# A nanobody against a SinR family protein

A tryptophan on a strand of the target, a SinR family protein from Bacteroidales, offers a binder both a broad ring to lean on and backbone groups for hydrogen bonding. Every structure and binding outcome here is computed, and none is measured.

Target sequence: MNSFLVTYKLDNSTESYDDISSRLKNYPNWAKLFARTWIIRTSHSSKRVRDELADAIEGKGQIVVINITDSAWATYRINDTMLDWMKKNV

Starting nanobody: DVQLVESGGGLVQPGGSLRLSCAASGFTFSDYVMGWFRQAPGKEREFIGTISPGGGSTWYAVSEKGRFTISRDNSKNTLYLQMNSLRPEDTAVYYCARIVVVEGEFNTYYWGQGTLVTVSS

The two are predicted to dock like this:
Amino acid sequence: MNSFLVTYKLDNSTESYDDISSRLKNYPNWAKLFARTWIIRTSHSSKRVRDELADAIEGKGQIVVINITDSAWATYRINDTMLDWMKKNV
Amino acid sequence: DVQLVESGGGLVQPGGSLRLSCAASGFTFSDYVMGWFRQAPGKEREFIGTISPGGGSTWYAVSEKGRFTISRDNSKNTLYLQMNSLRPEDTAVYYCARIVVVEGEFNTYYWGQGTLVTVSS
């Protein structure tokens, strides 16, 4: 299983983010760090994750997926429960 | 208190089928996304799939490729895993899980005890 940082921006300010949010919550492990920034865990490749999320927004946006498995990380003012999640899942 | 008790594991030959059950108690079963995981000896727990609270939507790991079907019966507080075309690599302890969403920000799992499935000739 790999961990990915995912961030995205829809083409139109009136587009609903509900479809991509719902799709992200279908991954085995997920955390919403910020409004448009998530960490997920999945056995899928970064390219497959990109394609699955692009399908959820019907290609009407920009998506970045970065494999962050076993990467060094640091945080500032992130709450303890989220930090505990990150220690287990990143 | 929350309990998840899996059953239906056992020895099965390659190509065979098996149906696992997970009896849930101590919470409102119909309110929760439920899932199945498995763990082969010496390996990390592997995601199999999830099912929505009402049972209308399922999501599966790619590796299952239509061999496994998750279902639920909310009137019986029971989650099911139908496994078909079993292979030796499906040998593992199978776990029922309740998905827990914390403050709308991330998920974690409440795990059952597990049931052993052995696929061997």

Numbering is sequential along each chain, with no antibody scheme. The tryptophan is target W30. In the starting binder, CDR3 follows target P28 through K32 and reaches helical residues T81, M82 and W85, while CDR2 and the framework add contacts around target P28 and H44. Each candidate makes replacements in the binder and is compared with the running best.

## The end of CDR3

If Y109->W is applied to the binder, predicted binding goes up. The tyrosine rests against target P28 and hydrogen-bonds to its backbone. Tryptophan keeps the bond, while binder framework F37 picks up packing against the proline, so the gain may reflect a better fit of the whole corner. This becomes the running best.

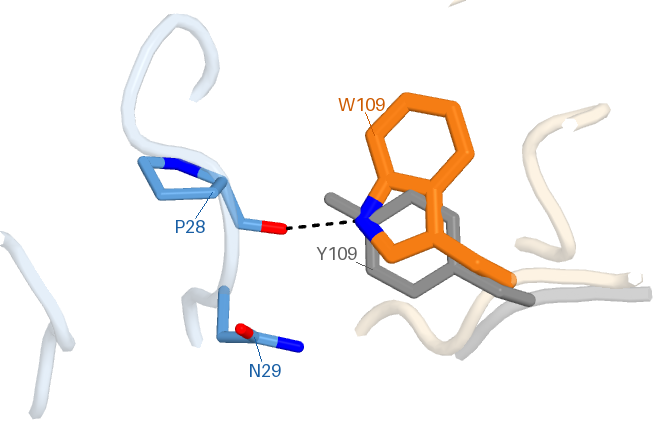
Y109->W beside target P28 and N29, with the old side chain gray, the new one orange and the target blue. Here and below, any dashes link polar atoms that lie close in one sampled model; the discussion ignores those that don't recur across predictions.

Summed up briefly, the prediction for W109->V is far worse. The model cannot place this binder reliably. Valine has neither a ring nor a side-chain hydrogen-bond donor, so it plausibly loses the link to the backbone of target P28. W109 stays.

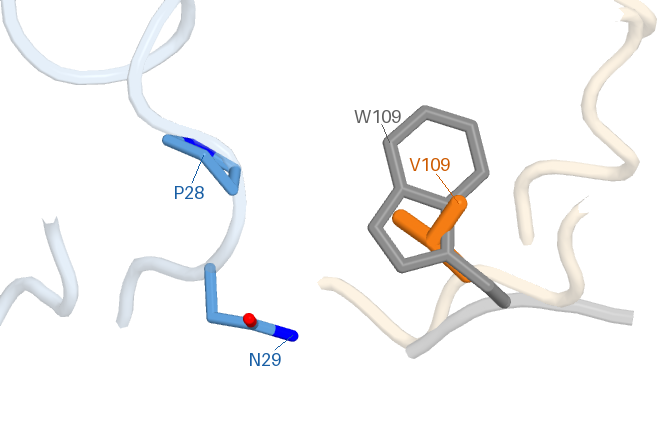
W109->V beside target P28 and N29.

In the T108->Y variant, modelled recognition of the target is much poorer. The threonine only grazes target W85, and the candidate yields no dependable complex, so the contacts do not explain the drop. The running best is unchanged.

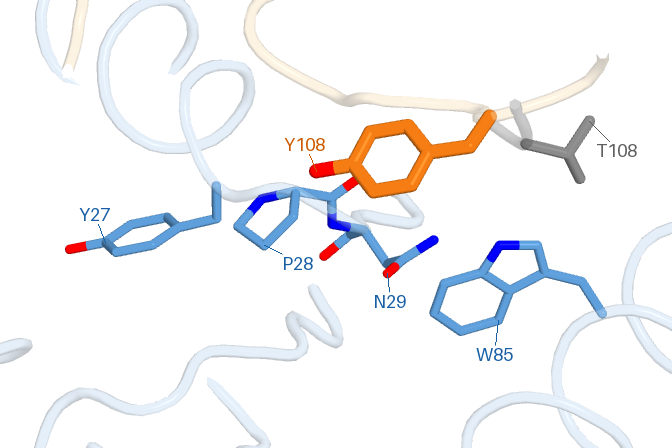
T108->Y laid onto the earlier pose, near target Y27, P28, N29 and W85.

## CDR3 between strand and helix

With I99->Q + F106->L, the binder is expected to bind more tightly. I99 has no lasting target contact, whereas the glutamine amide hydrogen-bonds to target W30. Leucine takes over the phenylalanine's seat among target A31, T81, M82 and W85, a largely nonpolar patch. Either replacement could be responsible, and both are carried forward.

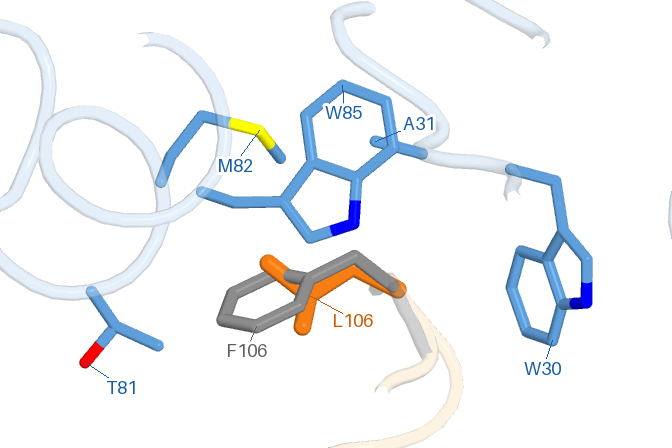
F106->L among target W30, A31, T81, M82 and W85.

Per the model, L106->I probably impairs recognition of the target. Isoleucine meets the same target residues, so the contacts alone give no reason. Its branch close to the backbone may fit the patch less comfortably. Leucine stays.

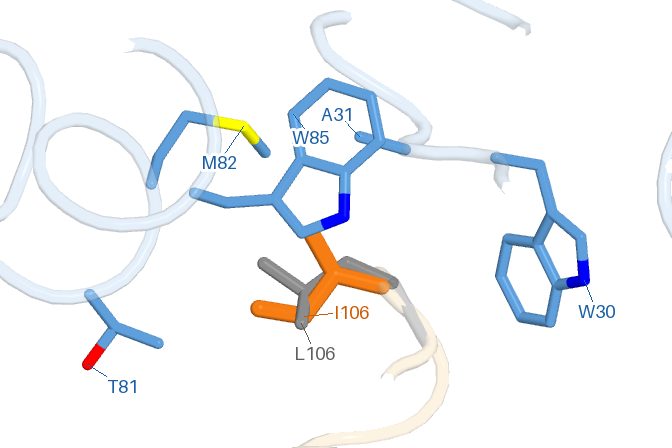
L106->I among target W30, A31, T81, M82 and W85.

The combination W59->F + G104->S + L106->V + N107->D seems to hurt predicted binding badly, and is dropped. No reliable complex emerges. In the running best, CDR2's W59 lies against target R23, N26, Y27 and H44, G104 skims target K25 and W30, and N107 hydrogen-bonds to the backbone of target P28 and W30. Aspartate cannot donate as asparagine does, and the side chains at 59 and 106 shrink, but these effects cannot be separated.

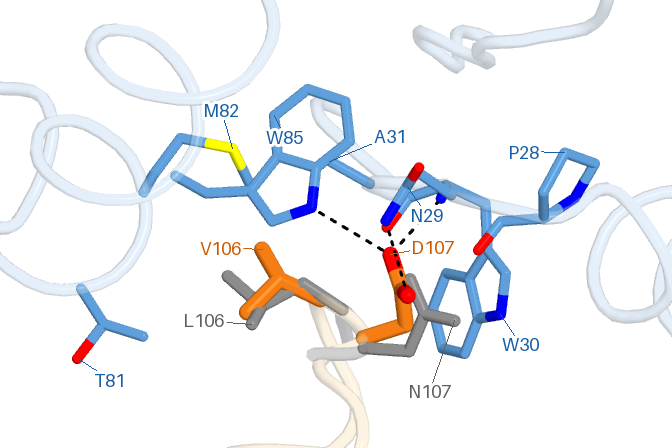
N107->D + L106->V near target P28, W30, A31, M82 and W85.

If V102->H + L106->Y + N107->L + W109->M is applied, computed binding falls steeply. Again the binder finds no convincing placement. V102 only brushes target T81, but the replacements at 107 and 109 remove side chains that bond to target backbone, and tyrosine brings bulk and a hydroxyl to the nonpolar patch. Any of these may contribute, and none is kept.

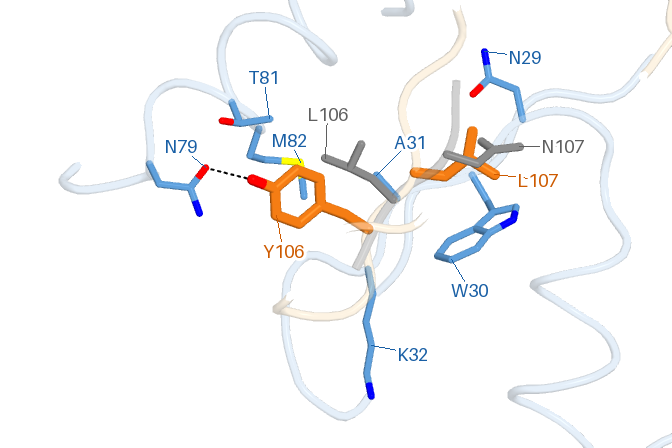
N107->L + L106->Y near target W30, A31, K32, T81 and M82.

## The CDR2 loop

In a word, the prediction for G55->D is neutral. Neither glycine nor aspartate holds a contact with the target, so the added charge probably faces solvent. The running best keeps glycine.

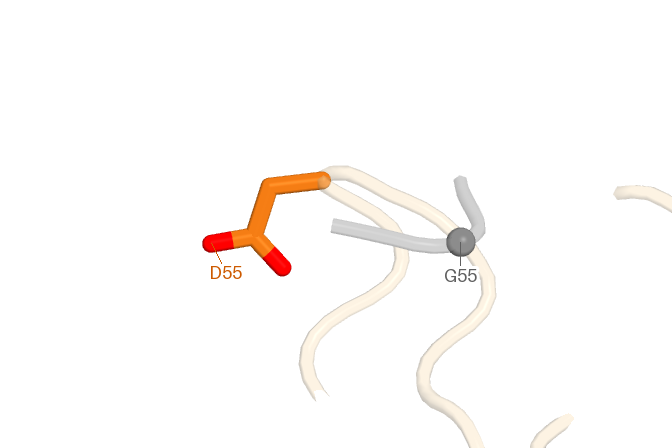
G55->D, with the old binder laid onto the new pose and no target residue close enough to draw.

## CDR3 along the target strand

In the E105->D + N107->S variant, predicted recognition is poorer. Position 105 keeps its main-chain hydrogen bond with target K32, which needs no particular side chain. Serine preserves the bonds to target W30 and W85 but loses the one to the P28 backbone, perhaps because it is too short. Binder F47 gains contact with target M1. The lost bond is a plausible cause, though not isolated, and the pair is dropped.

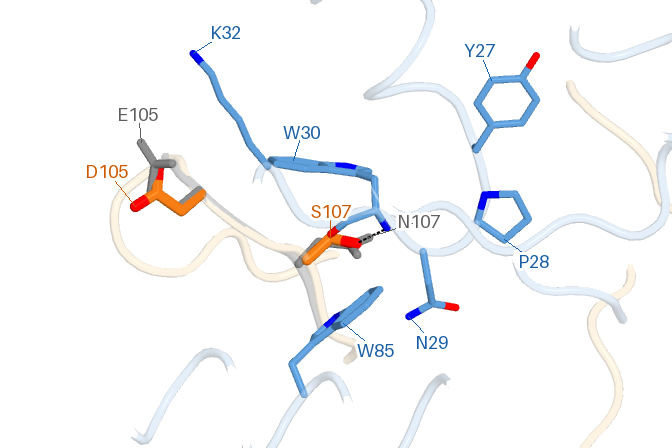
N107->S + E105->D near target P28, W30, K32 and W85.

With V101->W + L106->V, the binder is expected to bind far less tightly. V101 ordinarily sits against target W30, and L106 fills the neighbouring patch. With no trustworthy structure for the candidate, we can only infer that tryptophan crowds the first site or valine underfills the second. Neither is kept.

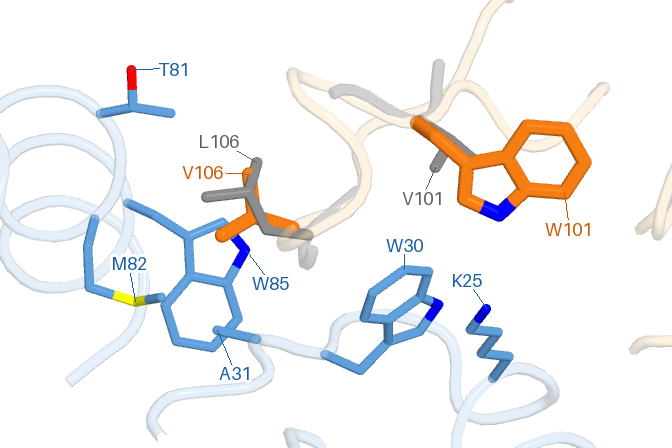
L106->V + V101->W near target K25, W30, A31, M82 and W85.

Per the model, L106->W probably weakens recognition. Tryptophan still meets target A31, M82 and W85 but leaves T81, and binder framework V62 loses contact with target R48. That distant loss suggests that the large ring shifts the whole binder. Leucine remains.

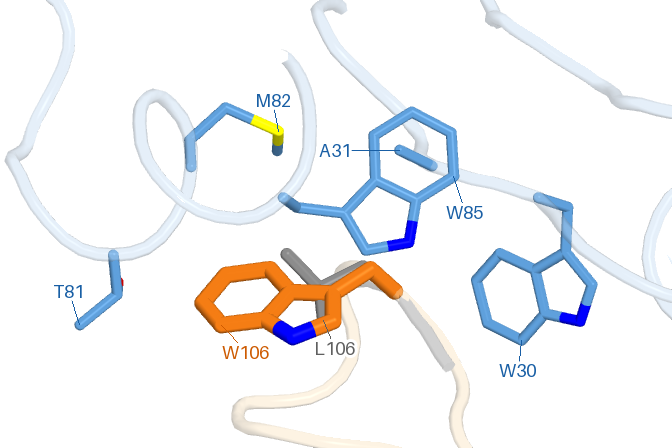
L106->W among target W30, A31, T81, M82 and W85.

The combination P53->G + V102->I + E105->R + T108->Y seems to help predicted binding, and becomes the running best. Position 53 in CDR2 makes no steady contact either way, and I102 grazes target T81 as valine does. R105 keeps the main-chain bond with target K32 and adds hydrogen bonds to the backbone of K32 and L33, which suits a long side chain rich in donors. Y108 lies against target W85 and bonds to its backbone.

Recall that T108->Y alone is strongly unfavourable in an earlier binder. Its effect apparently depends on the surrounding loop, and no single replacement here can claim the gain.

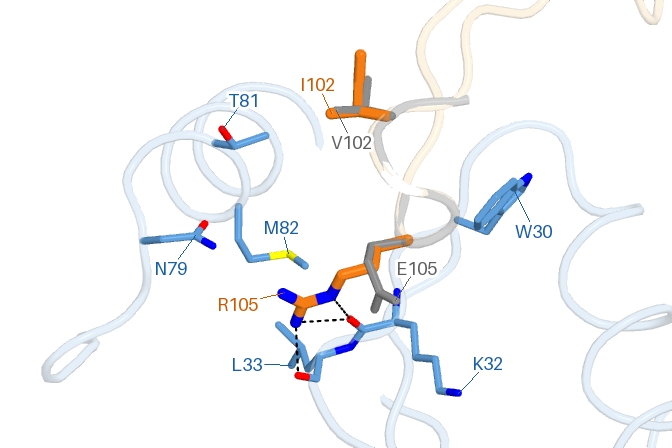
E105->R + V102->I near target K32, L33, N79 and T81.

If Q99->T + R105->K is applied, modelled binding goes down. Threonine loses the hydrogen bond to target W30. Lysine keeps the main-chain pairing with target K32 but lacks arginine's additional bonds to K32 and L33, so positive charge alone does not reproduce those contacts. Either loss may matter, and Q99 and R105 stay.

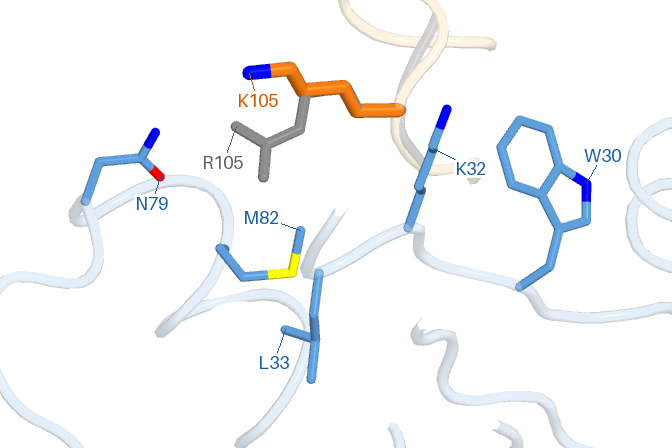
R105->K near target W30, K32, L33, N79 and M82.

The short verdict on R105->Y + N107->S is much weaker predicted binding. Tyrosine trades arginine's side-chain bonds to target K32 and L33 for a hydrogen bond to N79 and packing against M82. Serine again loses target P28, although its backbone gains a bond to N29, and binder Q99 lets go of target W30. The new contacts apparently do not repay the lost ones, and the pair is dropped.

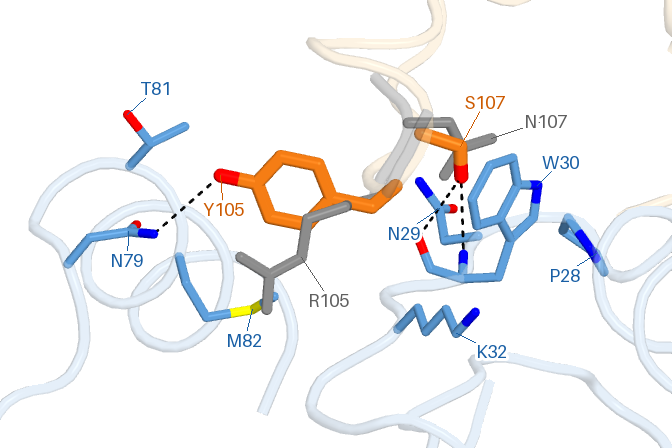
N107->S + R105->Y near target P28, N29, W30, K32, N79 and M82.

In the N107->H variant, computed recognition is far poorer. The complex cannot be modelled with confidence, but this candidate does isolate position 107. Histidine can form hydrogen bonds, yet its bulkier ring probably cannot match the fit of the amide against the backbone of target P28 and W30. Asparagine stays.

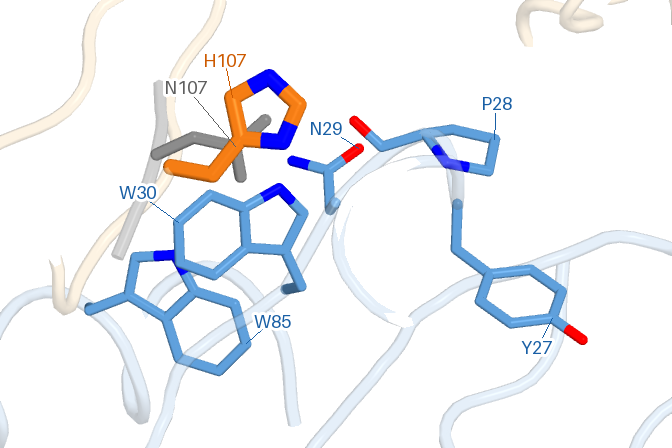
N107->H near target Y27, P28, N29, W30 and W85.

## Back to CDR2

With G55->D, the current binder is expected to bind about as tightly. As before, neither residue engages the target in a lasting way, and the replacement is not carried forward.

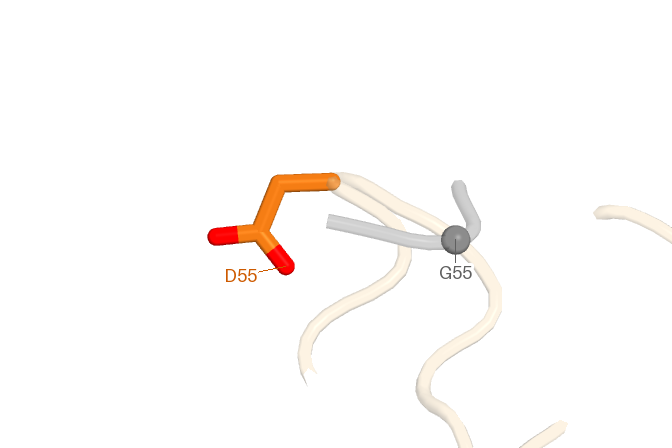
G55->D, with the old binder laid onto the new pose and no target residue within drawing range.

## The whole interface

The overall best design carries P53->G + I99->Q + V102->I + E105->R + F106->L + T108->Y + Y109->W. It is predicted to bind far better than the start, with moderate confidence in the modelled interface.

Final sequence: DVQLVESGGGLVQPGGSLRLSCAASGFTFSDYVMGWFRQAPGKEREFIGTISGGGGSTWYAVSEKGRFTISRDNSKNTLYLQMNSLRPEDTAVYYCARQVVIEGRLNYWYWGQGTLVTVSS

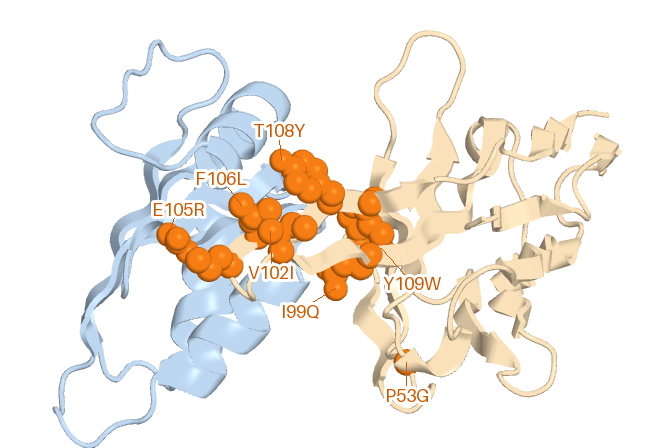
The final complex, with the target pale blue, the binder pale orange and side chains that differ from the start as orange spheres.

The predictions favor a CDR3 that hydrogen-bonds to the target's backbone: asparagine at 107 for target P28 and W30, tryptophan at 109 for P28, and arginine at 105 for K32 and L33. They favor leucine at 106 in the patch formed by target A31, T81, M82 and W85, with glutamine at 99 and compact valine at 101 against W30. Support for 99, 101 and 105 comes only from combined replacements, and tyrosine at 108 is favored only in the later loop. Binder F37, F47, W59 and V62 supply the surrounding nonpolar packing, while position 55 accepts glycine or aspartate.

The predictions argue against replacing N107, putting valine at 109, or using a beta-branched residue or tryptophan at 106. They also warn against assuming that a replacement behaves the same way once its neighbours change.